# Substitutions in an antibody against D-alanine--poly(phosphoribitol) ligase subunit 2

The surface this antibody covers is made of helices and loops, where acidic side chains lie alongside leucine, valine and proline. It belongs to D-alanine--poly(phosphoribitol) ligase subunit 2 from a Clostridiaceae bacterium.

Target sequence: MYQLSEEQKNTLDELILEICEEEEVINNPDLDWFELDYMDSLSFVELIVDLSDAFDIVITPTEFEREEVSTLRKVEAIVCEKLAEKA

The binder is an Fv, the paired heavy and light variable domains.

Starting sequences: VH: QVQLVQSGAEVKKPGSSVKVSCKASGYDYTTLTIHWVRQAPGQGLEWIGWIHTGIAYEEYNEKFKGKATITADESTNTAYMELSSLRSEDTAVYYCARLFSRGTDDYWGQGTLVTVSS VL: DIQMTQSPSTLSASVGDRVTITCRSSQSFRKSNEKHKLEWYQQKPGKAPKLLIYKASKLESGVPARFSGSGSGTEFTLTISSLQPDDFATYYCFQASSDPFTFGQGTKVEVK

In silico complex, binder last:
């Protein structure tokens, strides 16, 4: 199973932190950022564009239900899955 | 710098439709998120929705679903808003705007007056 | 929907006056970061709105220092420390914390 390198994890965390502007989303990987209004539809689209560019992967907004992308752990798993598909 | 140039004023009859264009020019064409805002005569501002022009993905204020259709053409870096089944209450100035841009200033188009009159 | 209510709706003032406009939200935003989703706009007749303040208190580039913003939770304030002739306009607060994004109804600042 693909695991992010330290550099890749730092990149993921920095992009999410830039959008949410709340360190608790990084420190609590299961924190639902939609319920807390740290993330909305607009900022999530910005995040997936940033992630797609940074990791050279493709994530589209219609690919996932909101619940599937509501936490750091879930998004990290998606990025790992996309990176494994490239390998 | 980023400029948003909108199509000209329109006079329409009730029941017809109108399509307003918003052409972006500037440095980062594929990363633009364009918002649409309206202002009825003598009234305040009202948010309609947005589109990310690079991936052509849009979201609406629920109030405007069925009234407004927002689209984009990445190749010309132009966003569009079509208003259907026009009524006199739809008379307003319609703005496109780049809002909430990280590291850049907000930019507004000049506005497009849509007048619905019998 | 979060309603943004401005007060006053109309304000008569003279050049040199200190002007304070209040914007109150119907709900508190996020617990730790709600003020960064609040903006203030200035609009003159026939013109598009112009951003003055973002993240509740941050001054936009090129905006005169006499403008300031403050507040948190449910109450936010735009202050003009010494009103100038160029400041007679309508002012709007705007929230983007919750869908749909909403403007306040506006405050018209007019000459006394």
């Amino acid at each position: 199973m693909y695991q992010l390198s330290e550099e890749q994890k730092n990149t993921l965390d920095e992009l999410i932190l830039e959008i949410c502007e709340e360190e608790e989303v990084i420190n609590n990987p299961d924190l639902d950022w939609f319920e807390l209004d740290y993330m909305d539809s607009l900022s999530f689209v910005e995040l997936i564009v940033d992630l797609s560019d940074a990791f050279d992967i493709v994530i589209t907004p219609t690919e996932f239900e909101r619940e599937e992308v509501s936490t750091l752990r879930k998004v990290e798993a998606i990025v790992c899955e996309k990176l494994a598909e490239k390998a | 710098q980023v400029q948003l140039v909108q199509s000209g004023a329109e006079v329409k009859k009730p029941g017809s439709s109108v399509k307003v264009s918003c052409k972006a020019s500037g440095y980062d064409y594929t990363t633009l998120t364009i918002h649409w805002v309206r202002q009825a005569p003598g009234q305040g501002l009202e948010w309609i929705g947005w589109i990310h022009t690079g991936i052509a993905y849009e979201e609406y204020n629920e109030k405007f679903k069925g009234k407004a259709t927002i689209t984009a053409d990445e190749s010309t870096n132009t966003a569009y808003m079509e208003l259907s089944s026009l009524r006199s209450e739809d008379t307003a100035v319609y703005y496109c705007a780049r809002l909430f841009s990280r590291g850049t200033d907000d930019y507004w188009g000049q506005g497009t007056l849509v007048t619905v009159s019998s | 929907d979060i309603q943004m209510t401005q007060s006053p709706s109309t304000l008569s003032a003279s050049v040199g006056d200190r002007v304070t406009i209040t914007c109150r939200s119907s709900q508190s935003f996020r617990k730790s970061n709600e003020k960064h989703k609040l903006e203030w706009y200035q609009q003159k007749p026939g013109k598009a709105p112009k951003l003055l303040i973002y993240k509740a208190s941050k001054l936009e580039s090129g905006v005169p220092a006499r403008f300031s913003g403050s507040g948190s939770g449910t109450e936010f304030t735009l202050t003009i420390s010494s009103l100038q002739p160029d400041d007679f306009a309508t002012y709007y607060c705007f929230q983007a914390s919750s869908d749909p994004f909403t403007f306040g109804q506006g405050t018209k600042v007019e000459v006394k």

Residues are numbered sequentially along each chain, without an antibody numbering scheme. Every structure and binding outcome here is computed, and none is measured. Each candidate is made from the best design so far, called the parent sequence, and compared with it.

## Heavy p.Ile55Arg and p.Tyr57Leu

Both positions lie in CDR-H2. Their contacts are unknown, since the starting antibody cannot be placed reliably on the target. What are these substitutions likely to do to binding?

Result: They are predicted to diminish it, and the parent sequence stays. The candidate has no reliable placement either, so contacts cannot explain the decline.

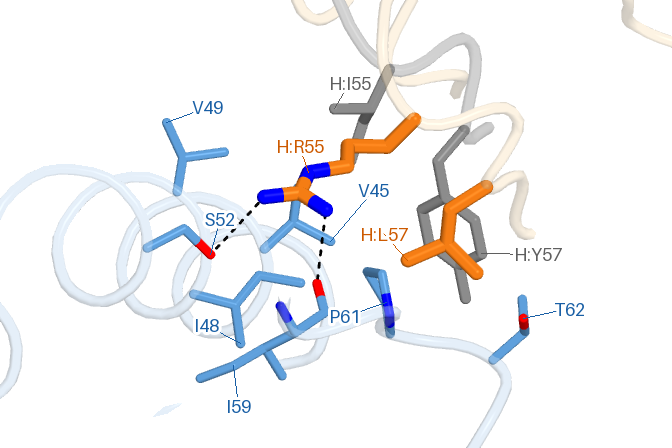
Heavy p.Ile55Arg and p.Tyr57Leu, old side chains gray and new ones orange, with target Val45, Val49, Pro61, Thr62 and their neighbours in blue. These views use one predicted model apiece and draw its polar contacts as dashes; the discussion ignores those that don't recur across predictions.

## Heavy p.Gly54Arg, light p.His36Lys and light p.Ser98Asn

These positions sit in CDR-H2, CDR-L1 and CDR-L3 respectively, also without known contacts. Is the combination harmful or helpful?

Result: Helpful, by prediction, and all three are carried forward. Heavy Arg54 forms a salt bridge with target Asp53. Light Lys36 forms one with target Glu22 and hydrogen-bonds to the backbone of target Cys20, while light Asn98 makes no lasting contact. Positive charges plausibly suit this acidic surface, though this candidate isolates none of the changes.

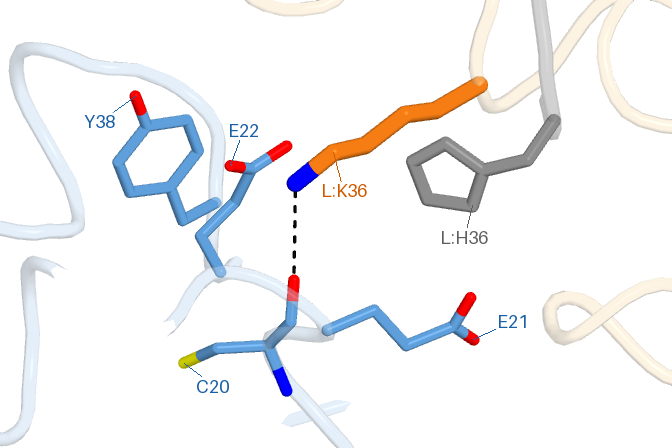
Light p.His36Lys with target Cys20, Glu21, Glu22 and Tyr38.

## Heavy p.Ser101Thr

In CDR-H3, heavy Ser101 grazes target Leu42 and Glu46. Does threonine raise binding?

Result: It doesn't; predicted binding is flat, and serine stays. Threonine only brushes target Glu46, so its extra methyl group seems to add little.

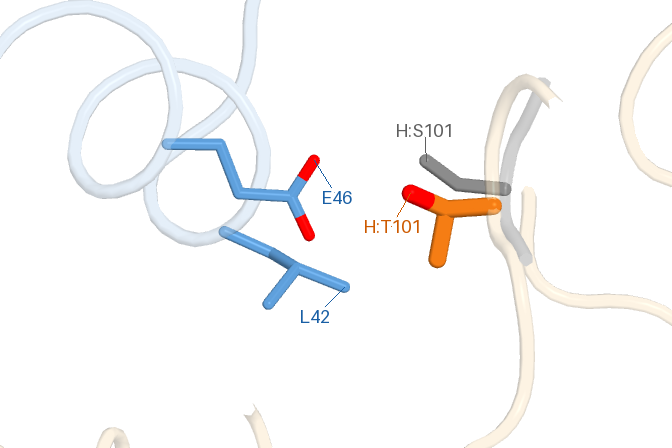
Heavy p.Ser101Thr with target Leu42 and Glu46.

## Heavy p.Glu59Ser

Heavy Glu59, in CDR-H2, hydrogen-bonds to target Ser41. Could serine boost affinity for the target?

Result: No, it reduces predicted binding, and glutamate stays. The complex loses its well-defined arrangement, possibly because serine is too short to maintain the hydrogen bond.

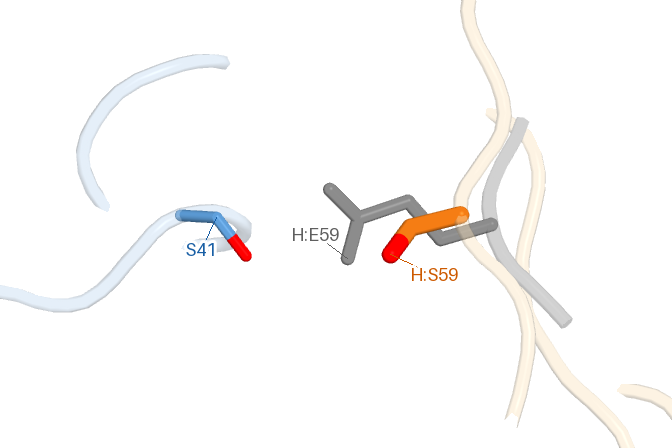
Heavy p.Glu59Ser with target Ser41.

## Light p.Ser32Trp

Light Ser32, in CDR-L1, makes glancing contact with target Tyr38. Does binding survive tryptophan intact?

Result: No, modelled binding weakens sharply, and serine stays. No dependable placement emerges. The large indole ring may not fit so close to the target.

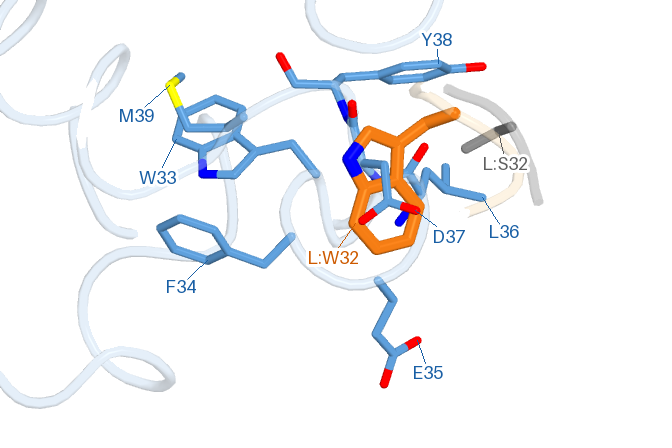
Light p.Ser32Trp overlaid on the parent's pose, with target residues including Leu36, Asp37 and Tyr38.

## Heavy p.Thr33Ser

Heavy Thr33, in CDR-H1, just reaches target Leu42 and Glu46. Is trimming it to serine harmful or helpful?

Result: Very harmful, the prediction suggests, and threonine stays. The antibody's position becomes uncertain. The lost methyl group may support the interface or the loop more than its faint contacts imply.

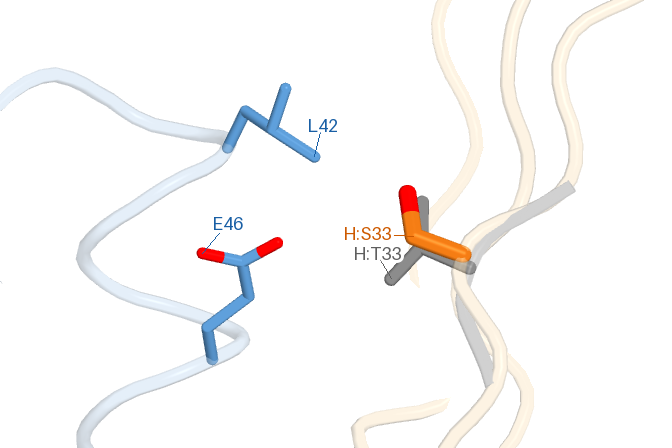
Heavy p.Thr33Ser overlaid on the parent's pose, with target Leu42 and Glu46.

## Heavy p.Thr30Val

Heavy Thr30, in CDR-H1, skims target Asp53. Does the similarly shaped but nonpolar valine raise binding?

Result: It doesn't; computed binding is about level, and threonine stays. Valine has no persistent target contact. Elsewhere, heavy Phe100 gains contact with target Leu42 while heavy Arg102 loses contact with target Ile19, changes that may cancel.

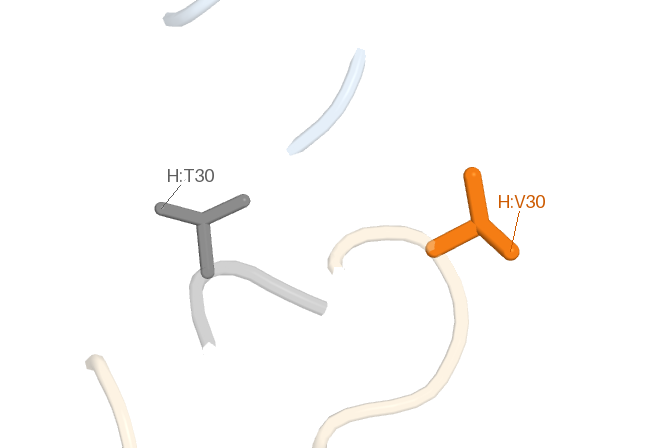
Heavy p.Thr30Val, with the parent overlaid on the candidate's pose and no target residue near enough to draw.

## Heavy p.Ser101Pro and light p.Lys36Thr

Heavy Ser101 lightly meets target Leu42 and Glu46, while light Lys36 bonds with target Glu22 and the Cys20 backbone. Could replacing both boost affinity?

Result: No, binding is expected to stay level, and neither is kept. Neither new residue holds a target contact, but the antibody shifts and light Lys35 settles against target Glu22. That rearrangement may compensate for the lost bonds.

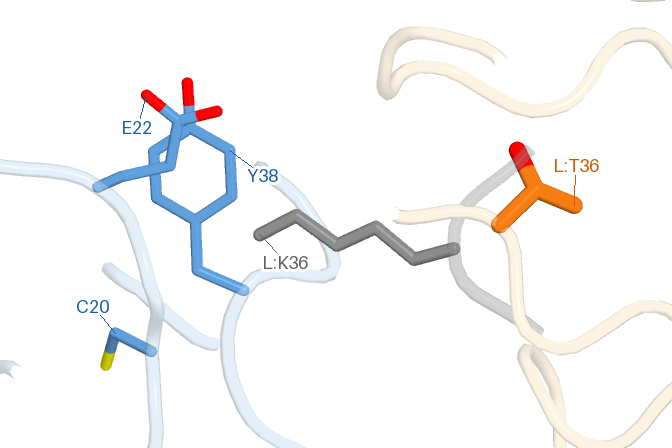
Light p.Lys36Thr with target Cys20, Glu22 and Tyr38.

## Heavy p.Ile55Glu, light p.Arg30Tyr and light p.Lys36Pro

Heavy Ile55 rests against target Val45, Val49 and Pro61. In CDR-L1, light Arg30 forms a salt bridge with target Asp37, and light Lys36 engages target Cys20 and Glu22. Does binding survive these substitutions intact?

Result: No, predicted binding falls steeply, and all are discarded. The complex has no trustworthy geometry. Putting a charge on a hydrophobic patch, removing salt bridges and constraining a loop could each contribute.

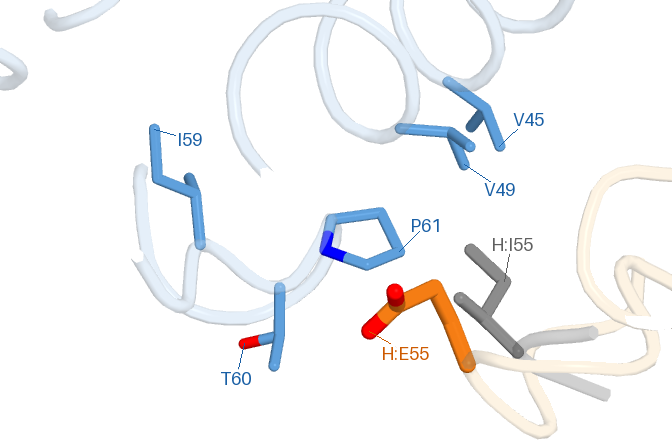
Heavy p.Ile55Glu with target Val45, Val49, Ile59, Thr60 and Pro61.

## Light p.Lys55Phe and p.Phe101Ile

Light Lys55, in CDR-L2, pairs with the charge of target Glu21. Light Phe101, in CDR-L3, leans on target Leu42. What are these substitutions likely to do to binding?

Result: They are predicted to diminish it greatly, and neither is kept. The candidate cannot be placed with confidence. The missing charge, the missing aromatic ring at light 101, or both may be responsible.

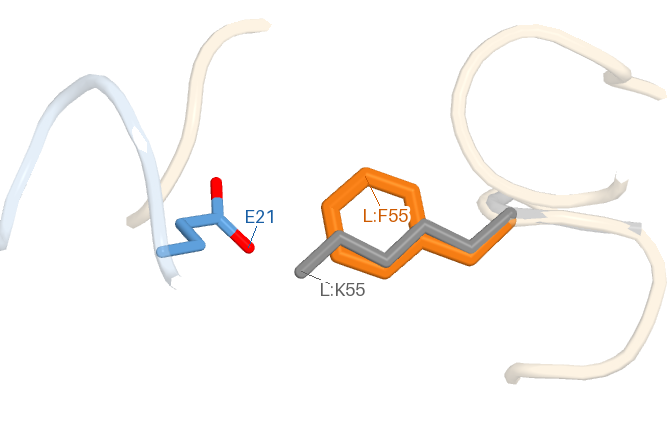
Light p.Lys55Phe overlaid on the parent's pose, with target Glu21.

## Heavy p.Arg54Gln

Heavy Arg54 links CDR-H2 to target Asp53 through a salt bridge. Is glutamine harmful or helpful?

Result: Harmful, as modelled, and arginine stays. The binding orientation becomes unclear. Glutamine is polar but neutral, which suggests that the positive charge matters here.

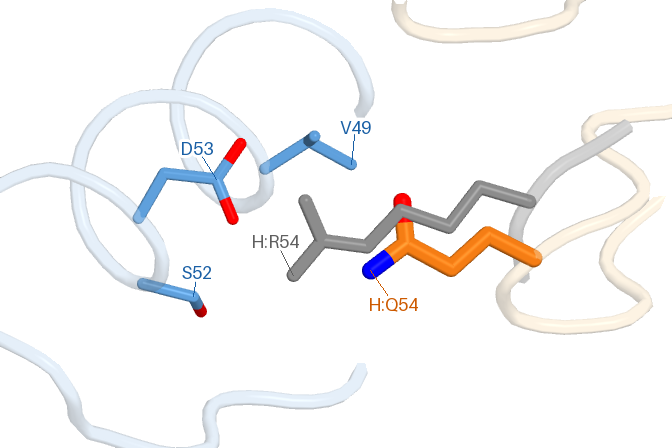
Heavy p.Arg54Gln with target Val49, Ser52 and Asp53.

## Light p.Ser32Asp and p.Asn33Ala

In CDR-L1, light Ser32 grazes target Tyr38, and light Asn33 brushes target Leu36 and Asp37. Does changing both raise binding?

Result: It doesn't; predicted binding hardly moves, and the parent sequence stays. Light Asp32 lies against target Tyr38 and hydrogen-bonds to it, but also approaches the negative target Glu22. Light Ala33 just reaches target Asp37. Repulsion may offset the new bond.

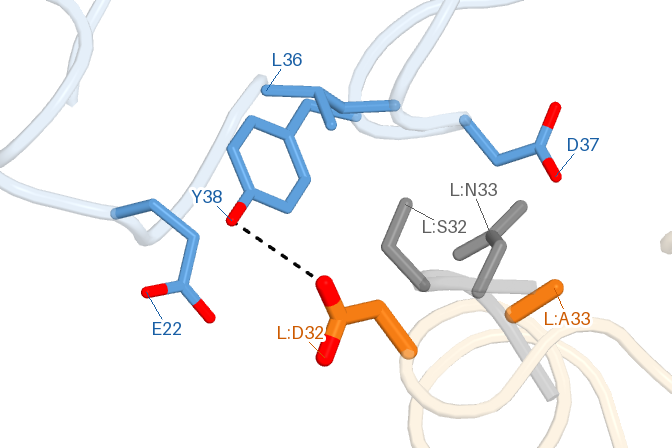
Light p.Ser32Asp and p.Asn33Ala with target Glu22, Leu36, Asp37 and Tyr38.

## Light p.Phe101Tyr

The ring of light Phe101 sits against target Leu42. Could tyrosine at this CDR-L3 position boost affinity?

Result: Yes, it boosts predicted binding and joins the parent sequence. Tyrosine keeps the leucine contact and adds a hydrogen bond to target Asp40. The gain probably comes from adding a hydroxyl without giving up the ring.

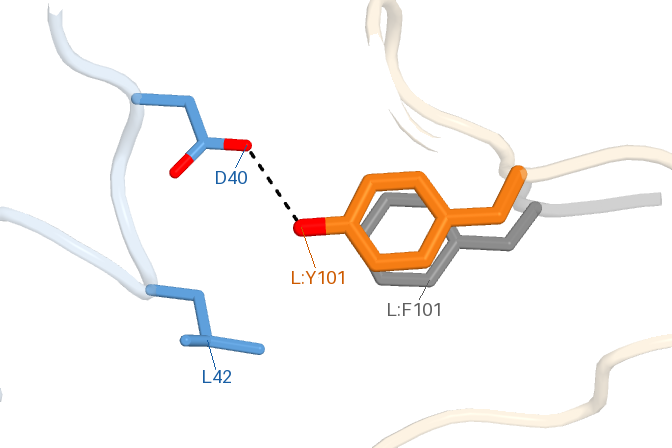
Light p.Phe101Tyr with target Asp40 and Leu42.

## Light p.Lys35Pro

Light Lys35, in CDR-L1, has no consistent target contact in the parent sequence. Does binding survive proline intact?

Result: Yes, and computed binding improves, so proline is carried forward. It makes no lasting target contact either, so contacts do not explain the gain. It may stiffen the loop in a useful shape.

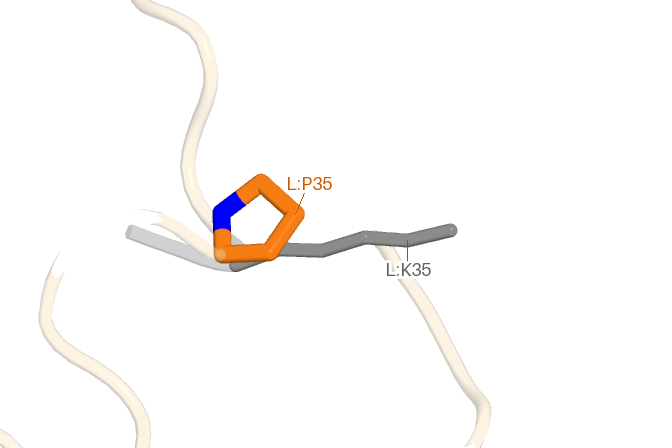
Light p.Lys35Pro, with no target residue near enough to draw.

## Light p.Lys58Asn

Light Lys58, in CDR-L2, has no stable partner on the target. What is asparagine likely to do to binding?

Result: Likely nothing, by prediction, and lysine stays. Asparagine also finds no partner, as fits a position outside the interface.

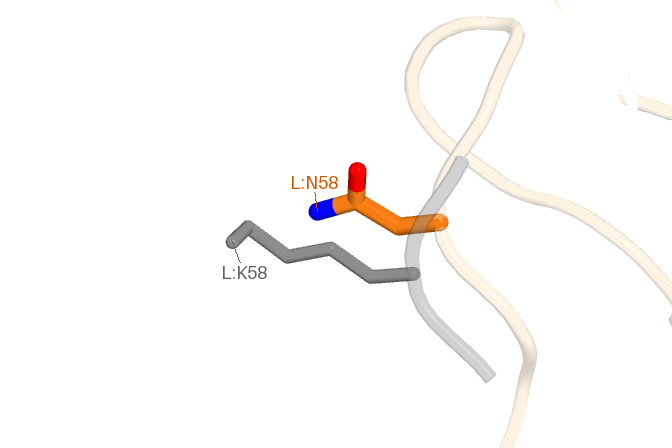
Light p.Lys58Asn, with no target residue close enough to show.

## Heavy p.Thr31Ser and p.Thr33Ile

In the current parent's CDR-H1, heavy Thr31 rests on target Val49 and heavy Thr33 on target Leu42. Is this pair of substitutions harmful or helpful?

Result: Helpful, according to the prediction, and both are kept. Heavy Ile33 fits against target Leu42 and Glu46, heavy Ser31 only skims target Val49, and heavy Trp50 gains contact with target Ser41. Fuller packing by isoleucine would agree with serine's poor showing at heavy 33, but the two substitutions are not tested separately.

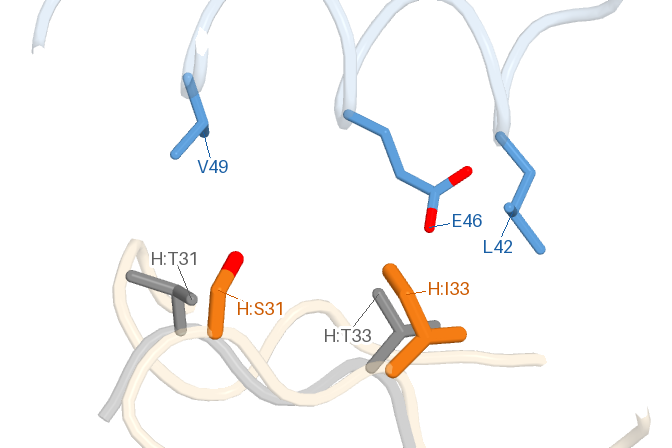
Heavy p.Thr33Ile and p.Thr31Ser with target Leu42, Glu46 and Val49.

## The resulting design

That last candidate is the best overall, with a confidently modelled interface and far better predicted binding than the start. It carries heavy p.Thr31Ser, p.Thr33Ile and p.Gly54Arg, and light p.Lys35Pro, p.His36Lys, p.Ser98Asn and p.Phe101Tyr.

Final sequences: VH: QVQLVQSGAEVKKPGSSVKVSCKASGYDYTSLIIHWVRQAPGQGLEWIGWIHTRIAYEEYNEKFKGKATITADESTNTAYMELSSLRSEDTAVYYCARLFSRGTDDYWGQGTLVTVSS VL: DIQMTQSPSTLSASVGDRVTITCRSSQSFRKSNEPKKLEWYQQKPGKAPKLLIYKASKLESGVPARFSGSGSGTEFTLTISSLQPDDFATYYCFQASNDPYTFGQGTKVEVK

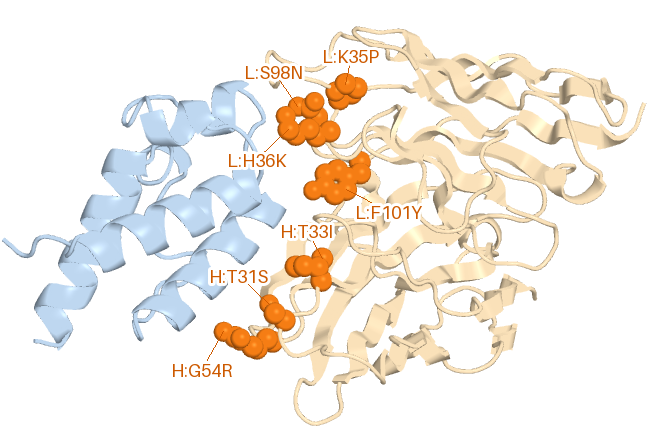
The whole final complex, target pale blue and binder pale orange, with side chains that differ from the start as orange spheres.

## What this target wants from a binder

The predictions favor hydrophobic and aromatic side chains over target Leu42, Val45, Val49 and Pro61, supplied here by heavy Ile33, Trp50, His52, Ile55 and Tyr57, and light Tyr101. They also favor hydrogen-bonding groups with enough reach, from light Tyr101 to target Asp40 and from heavy Glu59 to target Ser41.

Around this patch, they favor positive charges facing the target's acids. Heavy Arg54 and Arg102 pair with target Asp53 and Asp50, and light Arg30, Lys36 and Lys55 with target Asp37, Glu22 and Glu21, respectively. The evidence is clearest for heavy Arg54, whereas light Lys36 appears replaceable when the antibody shifts. Proline is favored at light 35 despite lacking a contact of its own.

The predictions argue against tryptophan at light 32, shrinking heavy 33 or 59 to serine, and neutralizing heavy 54. With less certainty, because these changes come in combinations, they also discourage a charge at heavy 55, losing the ring at heavy 57 or light 101, and losing the charge at light 30 or 55.